# Substitutions in a nanobody directed at a Psychrobacter alpha/beta hydrolase

The target is an alpha/beta hydrolase from an unclassified Psychrobacter.

Target sequence: MSLCWAIYGRVRGSTYRAQTPELLLSLTLLETSADPEDPKNIPQYRKLVKAIRWLGMKRVSNKVMPIMFGSTFLADKLRKSDRKQWLTMLQSNRKGGVVKATMGVIERTGTYEQLGEITTPTLIVVGDEDAATPYAKSERMHFAIAGSKLAIIKGAGHTSTVEEPDQVNQVLRQFLESCA

Starting nanobody, numbered sequentially along the chain: QVQLQESGGGLVQAGGSLTLSCAVSGLVPNIDIMGWFRQAPGKEREFVAAIILVGDSTYYTDSVKGRFTISRDNAKNTVFLQMNSLKPEDTAVYYCAAENLQLIPRRLSEKDFSYWGQGTQVTVSS

Co-folded model of the target and the binder:
């Protein structure tokens, strides 16, 4: 499993387009940003890459967890088993893949200037505890995309589909229904 | 059920300031956005400002940016609109509004809100 800092929904399969041309193409931007990574964070991510290469995933996974997850998920006593399962899964990732994903974050260029061209119905989803791509990044995209809707997932960090699946499913359903 | 009560309106000279308050009472679970609208005589209610209760992010219509500030007091369930550098065109009845708006549109309008106060008059003389 790679570190997941940018997720985009595919909202239409090509096969049904030919049979139902009235179907709306929509876009979902989940815990992501249109900006290059903040320069202040680059040294931290470079240290993380070095630590993964030399010490392996087991030694660094506790440092990765607060990047991926919010404090509500990490502190919830009823979800201790779920946290252990995700920690084990993170530790089982190949370090080469995790290094490549982290380098992608470091080297990411901005796409903000291109957002104004999006005319497709767009949903932007951000956790209210997301430290990796904070709310302000989603607010910038919301401003730039004229037809967009913004959904804030309470009690979620950077991995809201894991942390608050029911909330995410609810806002996705509501958004897709509004596109029909 | 949610009930909203505005206060702080009045008469002020151009260039002056006023602070509007909106007291929220009743059952408030699931309210996630609060804001202010205004209605001048003969016109539709128009959006002024809103605050998202998670993270305290704020939205403003263009004509009030830099002059108006929306804020809240978490302890008292109160939302404020600080209005500075008032102009005669700011004269209107100001309404507090609230909603559980899970999908926040880029442009907020009257139709996005279900809970309304009774309004408070703001009059700006030249």
């Amino acid at each position: 499993m790679s570190l997941c800092w940018a997720i985009y929904g595919r909202v239409r399969g090509s096969t049904y387009r030919a049979q139902t041309p009235e179907l709306l193409l929509s876009l979902t931007l989940l815990e992501t940003s249109a900006d290059p990574e903040d320069p202040k964070n680059i040294p931290q991510y470079r240290k993380l890459v070095k630590a993964i290469r030399w010490l392996g995933m087991k030694r660094v996974s506790n440092k990765v967890m607060p990047i991926m997850f919010g404090s509500t998920f990490l502190a919830d006593k009823l979800r201790k088993s779920d946290r252990k399962q995700w920690l084990t899964m993170l530790q089982s990732n190949r370090k080469g893949g995790v290094v490549k994903a982290t380098m992608g974050v470091i080297e990411r260029t901005g796409t903000y200037e291109q957002l104004g061209e999006i005319t497709t119905p767009t949903l932007i989803v951000v956790g209210d505890e997301d430290a990796a791509t904070p709310y302000a990044k989603s607010e910038r995209m919301h401003f730039a995309i004229a037809g967009s809707k913004l959904a804030i997932i309470k009690g979620a960090g950077h991995t809201s589909t894991v942390e608050e699946p029911d909330q995410v499913n609810q806002v996705l359903r509501q958004f897709l229904e509004s596109c029909a | 059920q949610v009930q909203l009560q505005e206060s702080g309106g009045g008469l002020v000279q151009a260039g002056g300031s006023l602070t509007l308050s909106c007291a929220v009472s009743g059952l408030v679970p699931n309210i996630d956005i609060m804001g202010w609208f205004r209605q001048a005589p003969g016109k539709e209610r128009e959006f002024v400002a809103a605050i998202i209760l998670v993270g305290d992010s704020t939205y403003y219509t263009d004509s009030v940016k830099g002059r108006f500030t929306i804020s809240r007091d978490n302890a008292k369930n109160t939302v404020f609109l600080q209005m500075n550098s008032l102009k005669p065109e700011d004269t209107a009845v100001y309404y507090c509004a609230a909603e559980n708006l899970q999908l926040i549109p880029r442009r907020l309008s009257e139709k996005d809100f279900s809970y309304w106060g009774q309004g408070t008059q703001v009059t700006v003389s030249s």

All structures and outcomes are computed rather than measured, so every effect on binding is a prediction.

## G55V and S57K

In the binder's CDR2 loop, Gly55 has no stable target contact and Ser57 rests against target Tyr135. Predicted binding is improved, and this variant becomes the reference, the design on which further substitutions are made.

Val55 meets target Tyr135 and Ile152, while Lys57 keeps the Tyr135 contact and forms a salt bridge with target Glu139. Added nonpolar contact, charge pairing or both may outweigh the loss of binder Ile104's packing against target His142.

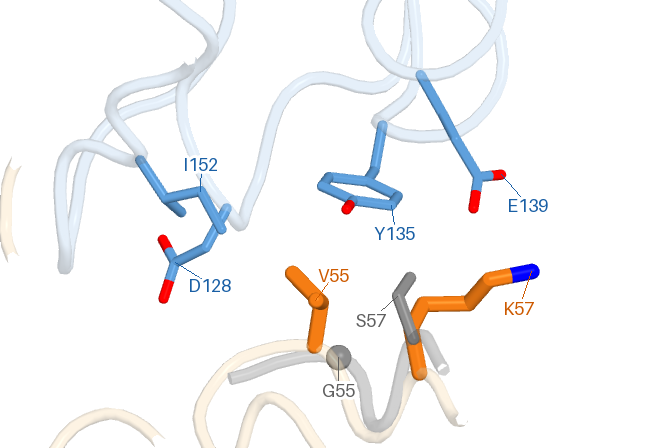
G55V and S57K near target Tyr135, Glu139 and Ile152, with old side chains gray, new ones orange and target residues blue. These views use one predicted model apiece and draw its polar contacts as dashes; the discussion ignores those that don't recur across predictions.

## P29D and L101S

Neither Pro29 in CDR1 nor Leu101 in CDR3 contacts the target consistently. Predicted affinity decreases, and the reference is kept.

Asp29 only grazes target Lys154, as Ser101 does target Gln174. Binder Gln102 shifts a hydrogen bond from target Gln170 to the backbone of target Ile152, suggesting an unhelpful rearrangement of CDR3.

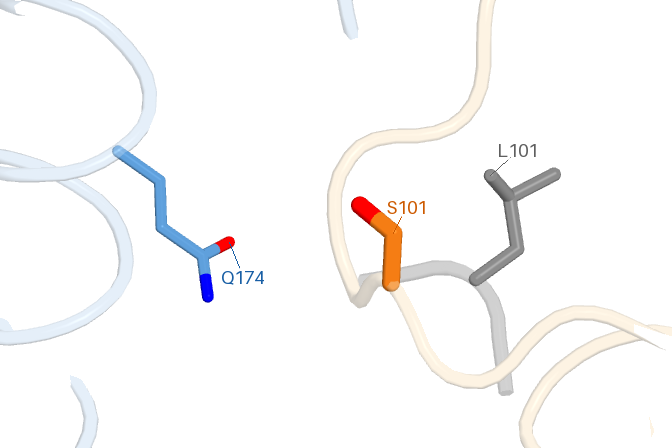
L101S beside target Gln174.

## V55A and I104E

Binder Val55 contacts target Tyr135 and Ile152. In CDR3, Ile104 lies against target Leu150, and its backbone hydrogen-bonds to target His142 and the Leu150 backbone. The step brings a large predicted loss.

The variant cannot be placed reliably on the target. A charge beside nonpolar Leu150 is plausibly costly, although the smaller Ala55 may contribute.

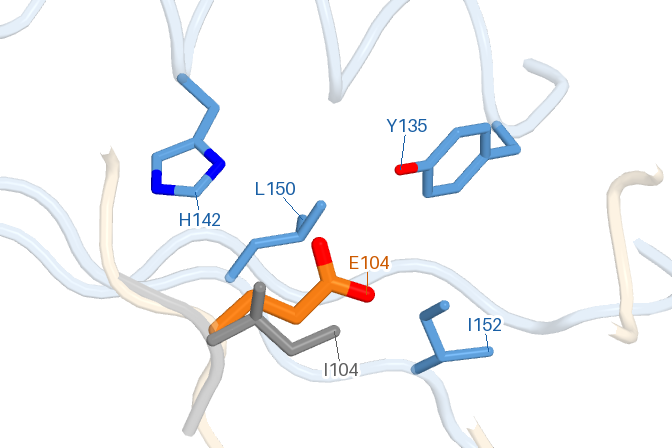
I104E with target His142, Leu150 and Ile152.

## D32W and I104Q

Asp32 in CDR1 forms a salt bridge with target Lys154, and binder Ile104 sits against target Leu150. Replacing both is computed to be strongly unfavorable.

No dependable binding geometry emerges. Glutamine is uncharged but may still be too polar for this site, and the bulk of Trp32 could also interfere.

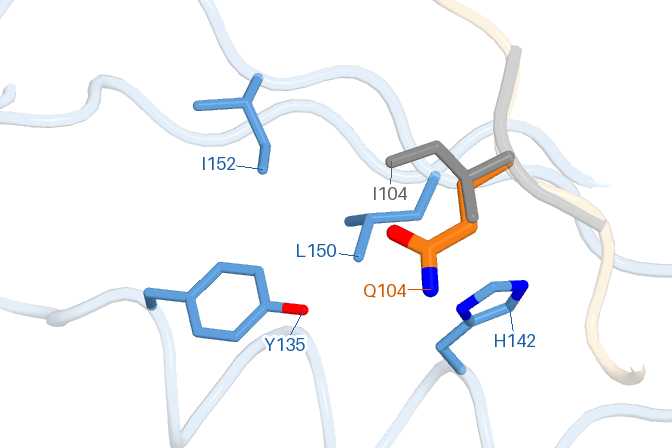
I104Q among target His142, Leu150 and Ile152.

## I31V, D32Q and Q102P

Binder Ile31 has no lasting target contact, Asp32 pairs with target Lys154, and Gln102 hydrogen-bonds to target Gln170 and Gln174. Predicted binding is essentially unchanged, so the reference stands.

Val31 and Gln32 make no stable contacts, and Pro102 rests on target Gln174. The salt bridge and hydrogen bonds appear dispensable, unless proline compensates for their removal.

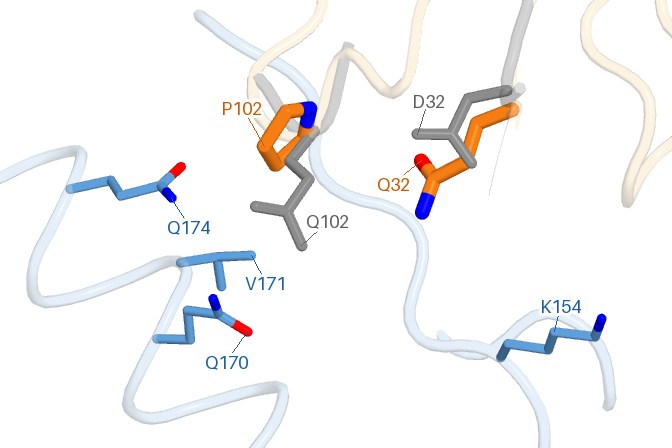
D32Q and Q102P with target Lys154, Gln170 and Gln174.

## Q102P, E110P and K111S

In CDR3, Gln102 hydrogen-bonds to target Gln170 and Gln174, whereas Glu110 and Lys111 lack persistent target contacts. Predicted affinity increases, and all three substitutions enter the reference.

Pro102 lightly brushes target Leu150, Ala151, Val171 and Gln174, while Pro110 and Ser111 gain no stable partner. These contacts do not explain the gain. Proline restricts backbone motion and might stabilize the loop, but no single substitution can be credited.

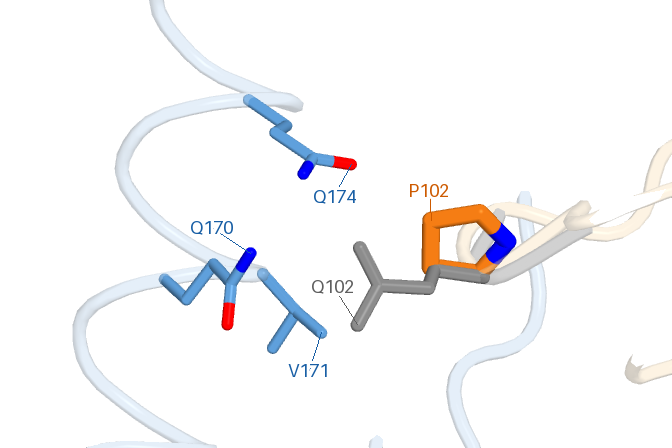
Q102P next to target Gln170, Val171 and Gln174.

## L103F and I104F

Binder Leu103 nestles against target Lys149, Gln174 and Phe175, and its neighbor Ile104 against target Leu150. Predicted binding is greatly reduced.

Phe103 additionally reaches target Leu123, Ala151 and Val171, and Phe104 adds target Ile152. However, binder Tyr59 loses its packing against target Glu139, and binder Arg106 its backbone hydrogen bond to target His142. The larger rings may displace other parts of the interface.

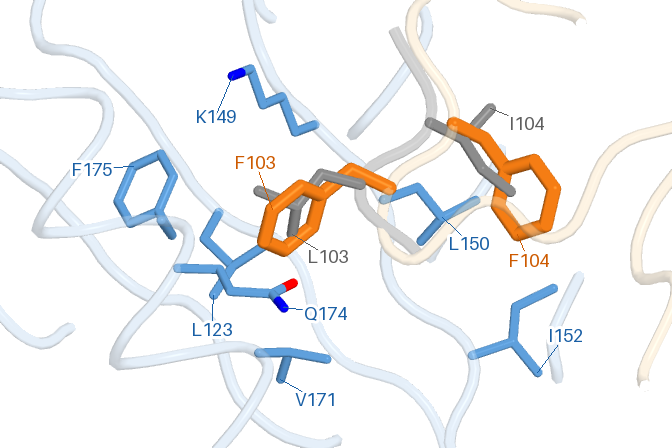
L103F and I104F with target Lys149, Leu150, Ile152 and Phe175.

## V55N and I104L

Binder Val55 lies against target Tyr135 and Ile152, and binder Ile104 against target Leu150. The predicted effect is about neutral, and the reference is retained.

Leu104 preserves the packing and backbone hydrogen bonds, suggesting that a similarly sized aliphatic residue suffices. Asn55 only skims valine's partners. Binder Arg106 gains a hydrogen bond to the target His142 backbone, while binder Asp32 loses its salt bridge.

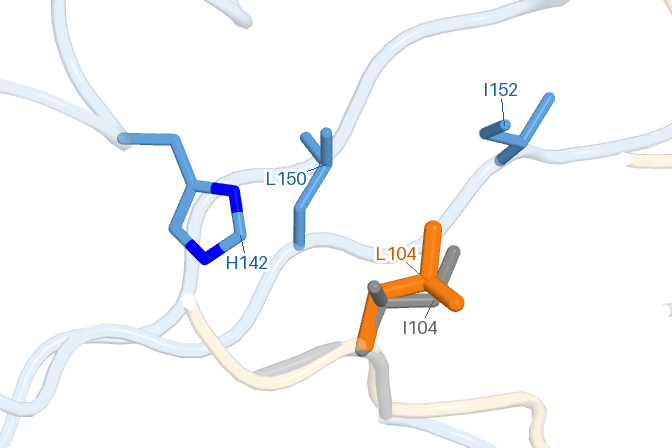
I104L beside target His142, Leu150 and Ile152.

## V54H and L103I

Val54 in CDR2 touches target Asp128, Ile152 and Lys154, while binder Leu103 touches target Lys149, Gln174 and Phe175. The result is a predicted loss.

His54 hydrogen-bonds to the Ile152 backbone but packs only against Lys154, and Ile103 adds target Leu123 and Val171. The binder loses the Asp32 salt bridge, Val55's contact with target Tyr135 and Tyr59's hydrogen bond to target Glu139. Either new shape could have shifted CDR2.

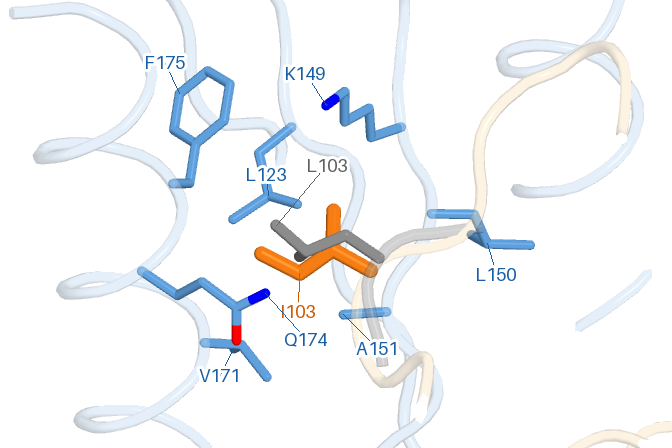
L103I among target Leu123, Lys149, Val171 and Phe175.

## I52R, V55S and P105A

Binder Ile52 grazes target Tyr135 and Ile152, which binder Val55 contacts more fully. Pro105 in CDR3 skims target His142, Ser148 and Lys149. Predicted affinity decreases sharply.

The modeled complex is too uncertain to assign contacts. Charged and polar side chains may suit the Tyr135 and Ile152 surface poorly, and removing proline may loosen CDR3.

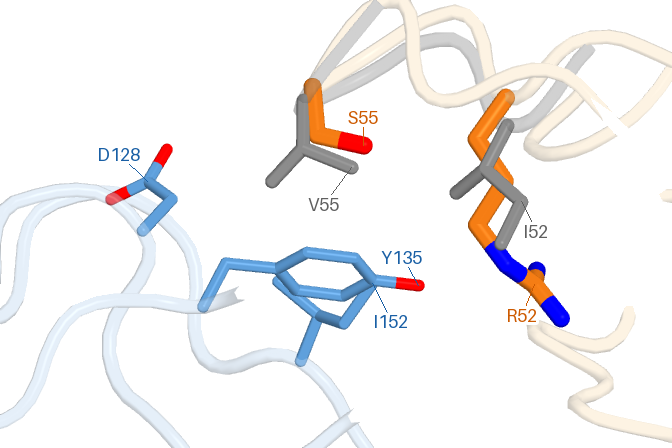
I52R and V55S overlaid on the reference pose, near target Asp128, Tyr135 and Ile152.

## Y59W and L103E

Tyr59 in CDR2 hydrogen-bonds to target Tyr135 and Glu139 and leans on the latter. Binder Leu103 contacts target Lys149, Gln174 and Phe175. The predicted effect is strongly negative.

No reliable bound arrangement is found. Tryptophan lacks tyrosine's hydroxyl, and glutamate would bring charge near Phe175 that Lys149 may not offset. Either could be responsible.

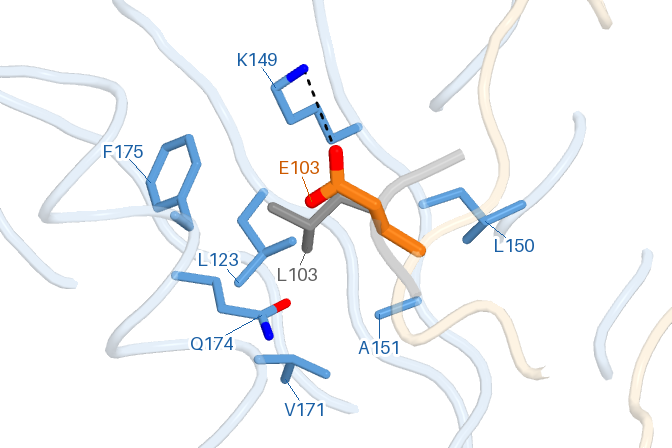
L103E with target Lys149, Gln174 and Phe175.

## I52R, P102K and I104R

Binder Ile52 lightly touches target Tyr135 and Ile152, binder Pro102 brushes the surface around target Val171, and binder Ile104 rests on target Leu150. A large predicted loss follows.

The binder's placement is unresolved. These long, positive side chains probably match the largely nonpolar sites poorly, though their effects cannot be separated.

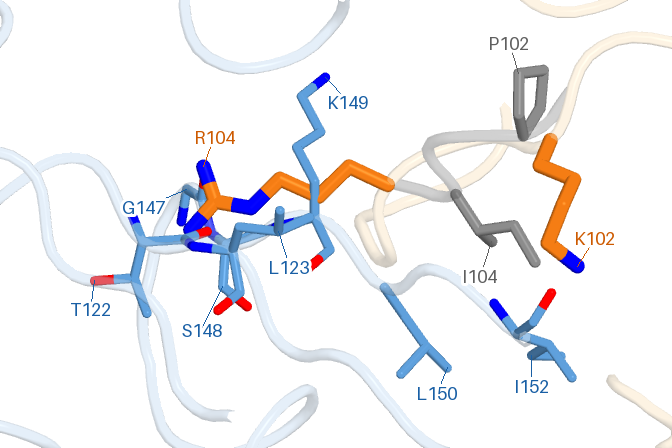
P102K and I104R superimposed on the reference pose, with target Lys149, Leu150 and Ile152.

## I104W and P105S

Binder Ile104 engages target His142 and Leu150, and binder Pro105 makes glancing contact with target His142, Ser148 and Lys149. The pair is computed to be highly unfavorable.

Trp104 keeps isoleucine's interactions and adds target Ile152, while Ser105 retains proline's light contacts. The contacts therefore leave the loss unexplained, although crowding by tryptophan or a more flexible loop is possible.

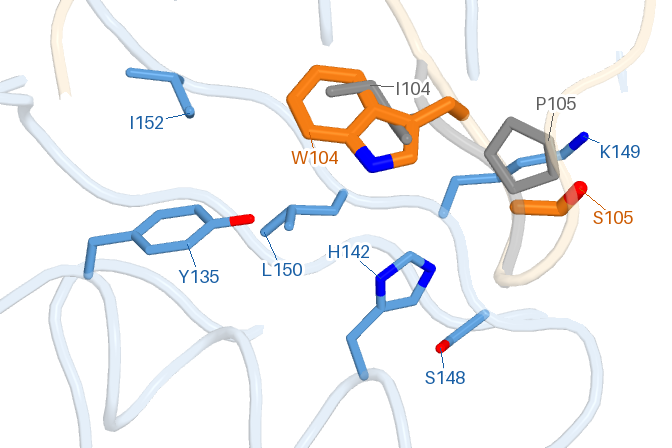
I104W and P105S near target His142, Lys149, Leu150 and Ile152.

## I52V, L103I and P110E

Binder Ile52 skims target Tyr135 and Ile152, binder Leu103 meets target Lys149, Gln174 and Phe175, and binder Pro110 has no stable partner. Predicted binding is markedly reduced.

Val52 grazes only Ile152, Ile103 adds target Val171, and Glu110 stays unengaged. Binder Tyr59 loses its hold on target Glu139, and binder Ile104 its packing against target Leu150. Both L103I variants lose the Tyr59 bond to Glu139, so branching near the backbone may be disruptive, but neither isolates it.

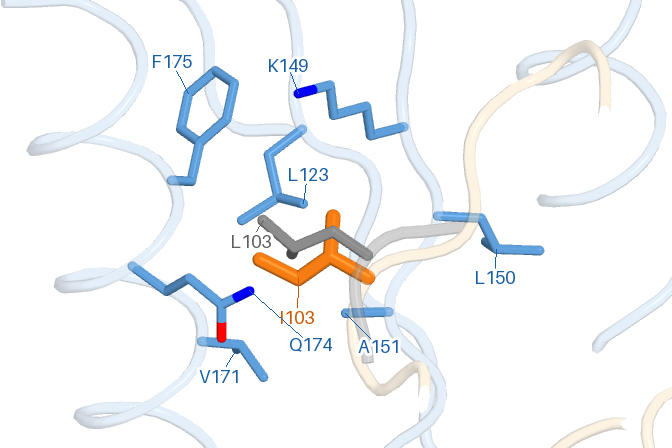
L103I beside target Lys149, Leu150, Val171 and Phe175.

## V54P and P102L

Binder Val54 contacts target Asp128, Ile152 and Lys154, and binder Pro102 lightly touches target Leu150, Ala151, Val171 and Gln174. Predicted affinity stays about level, leaving the reference in place.

Pro54 keeps only Lys154, Leu102 lies against target Gln170 and Gln174, and binder Arg106 gains a hydrogen bond to the target His142 backbone. Both positions seem tolerant, unless opposing effects cancel.

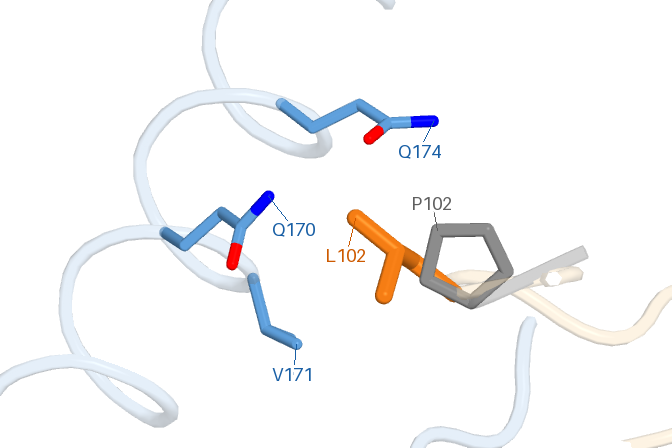
P102L alongside target Gln170, Val171 and Gln174.

## V54E and R106K

Binder Val54 sits against target Asp128, Ile152 and Lys154. Arg106 in CDR3 lies along target His142, Ile145 and Ala146, hydrogen-bonding to His142 and the target Phe143 backbone. Predicted affinity decreases steeply.

Lys106 keeps those hydrogen bonds but packs against Phe143 instead, and Glu54 touches only Lys154. Binder Asp32, Val55 and Tyr59 each lose an interaction. Repulsion between Glu54 and target Asp128, or removal of arginine's broad guanidinium group, may explain the result.

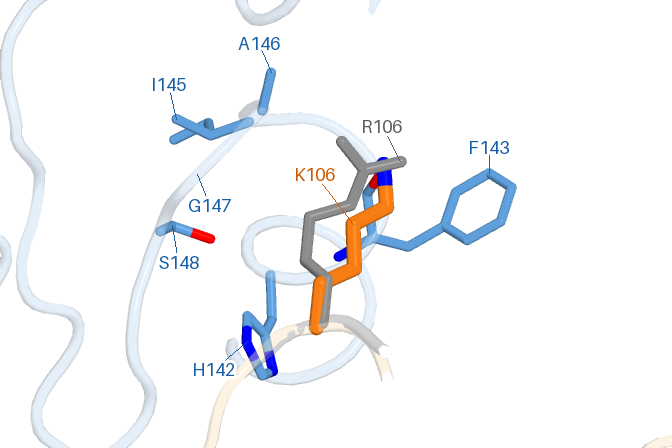
R106K with target His142, Phe143, Ile145 and Ala146.

## V54A and K57S

Binder Val54 meets target Asp128, Ile152 and Lys154, while binder Lys57 rests on target Tyr135 and pairs with target Glu139. Predicted binding is roughly unchanged, and neither substitution is kept.

Ala54 retains only Lys154. Ser57 still contacts Tyr135 and hydrogen-bonds to Glu139, which suggests that the salt bridge is replaceable.

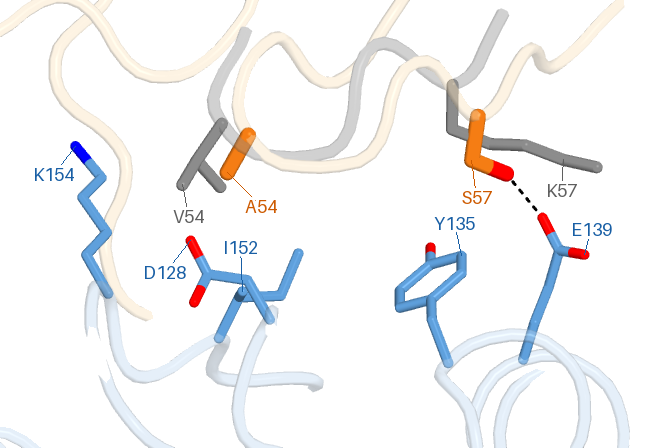
V54A and K57S near target Tyr135, Glu139 and Lys154.

## The design with G55V, S57K, Q102P, E110P and K111S

The best design is the reference set in the sixth step. Its predicted binding is greatly improved over the start, with moderate confidence in the modeled interface.

Final sequence: QVQLQESGGGLVQAGGSLTLSCAVSGLVPNIDIMGWFRQAPGKEREFVAAIILVVDKTYYTDSVKGRFTISRDNAKNTVFLQMNSLKPEDTAVYYCAAENLPLIPRRLSPSDFSYWGQGTQVTVSS

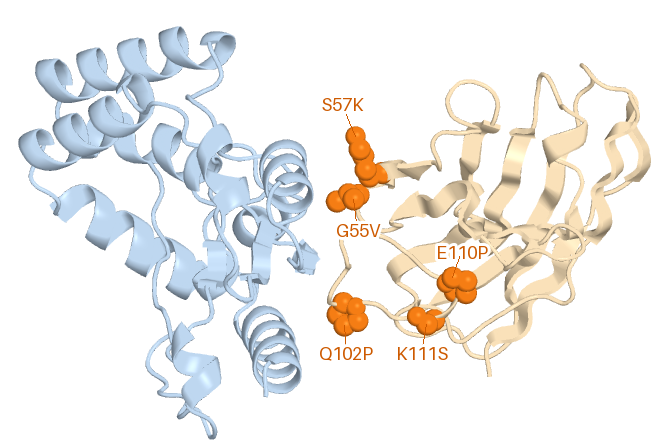
The final complex, with the target pale blue, the binder pale orange and side chains that differ from the start as orange spheres.

## What the predictions favor

Because substitutions were made in combination, preferences at single positions are inferences. In CDR3, the predictions favor leucine at 103 against target Lys149, Gln174 and Phe175, and isoleucine or leucine at 104, pairing backbones with the target strand at Leu150. They also favor arginine at 106 beside target His142, and possibly prolines that stiffen the loop.

In CDR2, they favor valine at 55 against target Tyr135 and Ile152, although asparagine appears tolerated, with lysine or serine at 57 and tyrosine at 59 engaging target Glu139. Small nonpolar residues suit binder position 54, and the salt bridge from binder Asp32 appears optional.

The predictions argue against charged or aromatic residues at binder positions 103 and 104, and against isoleucine at 103, glutamine at 104 and arginine at 52. They favor side chains that let both loops sit on the target together over those that merely add contacts.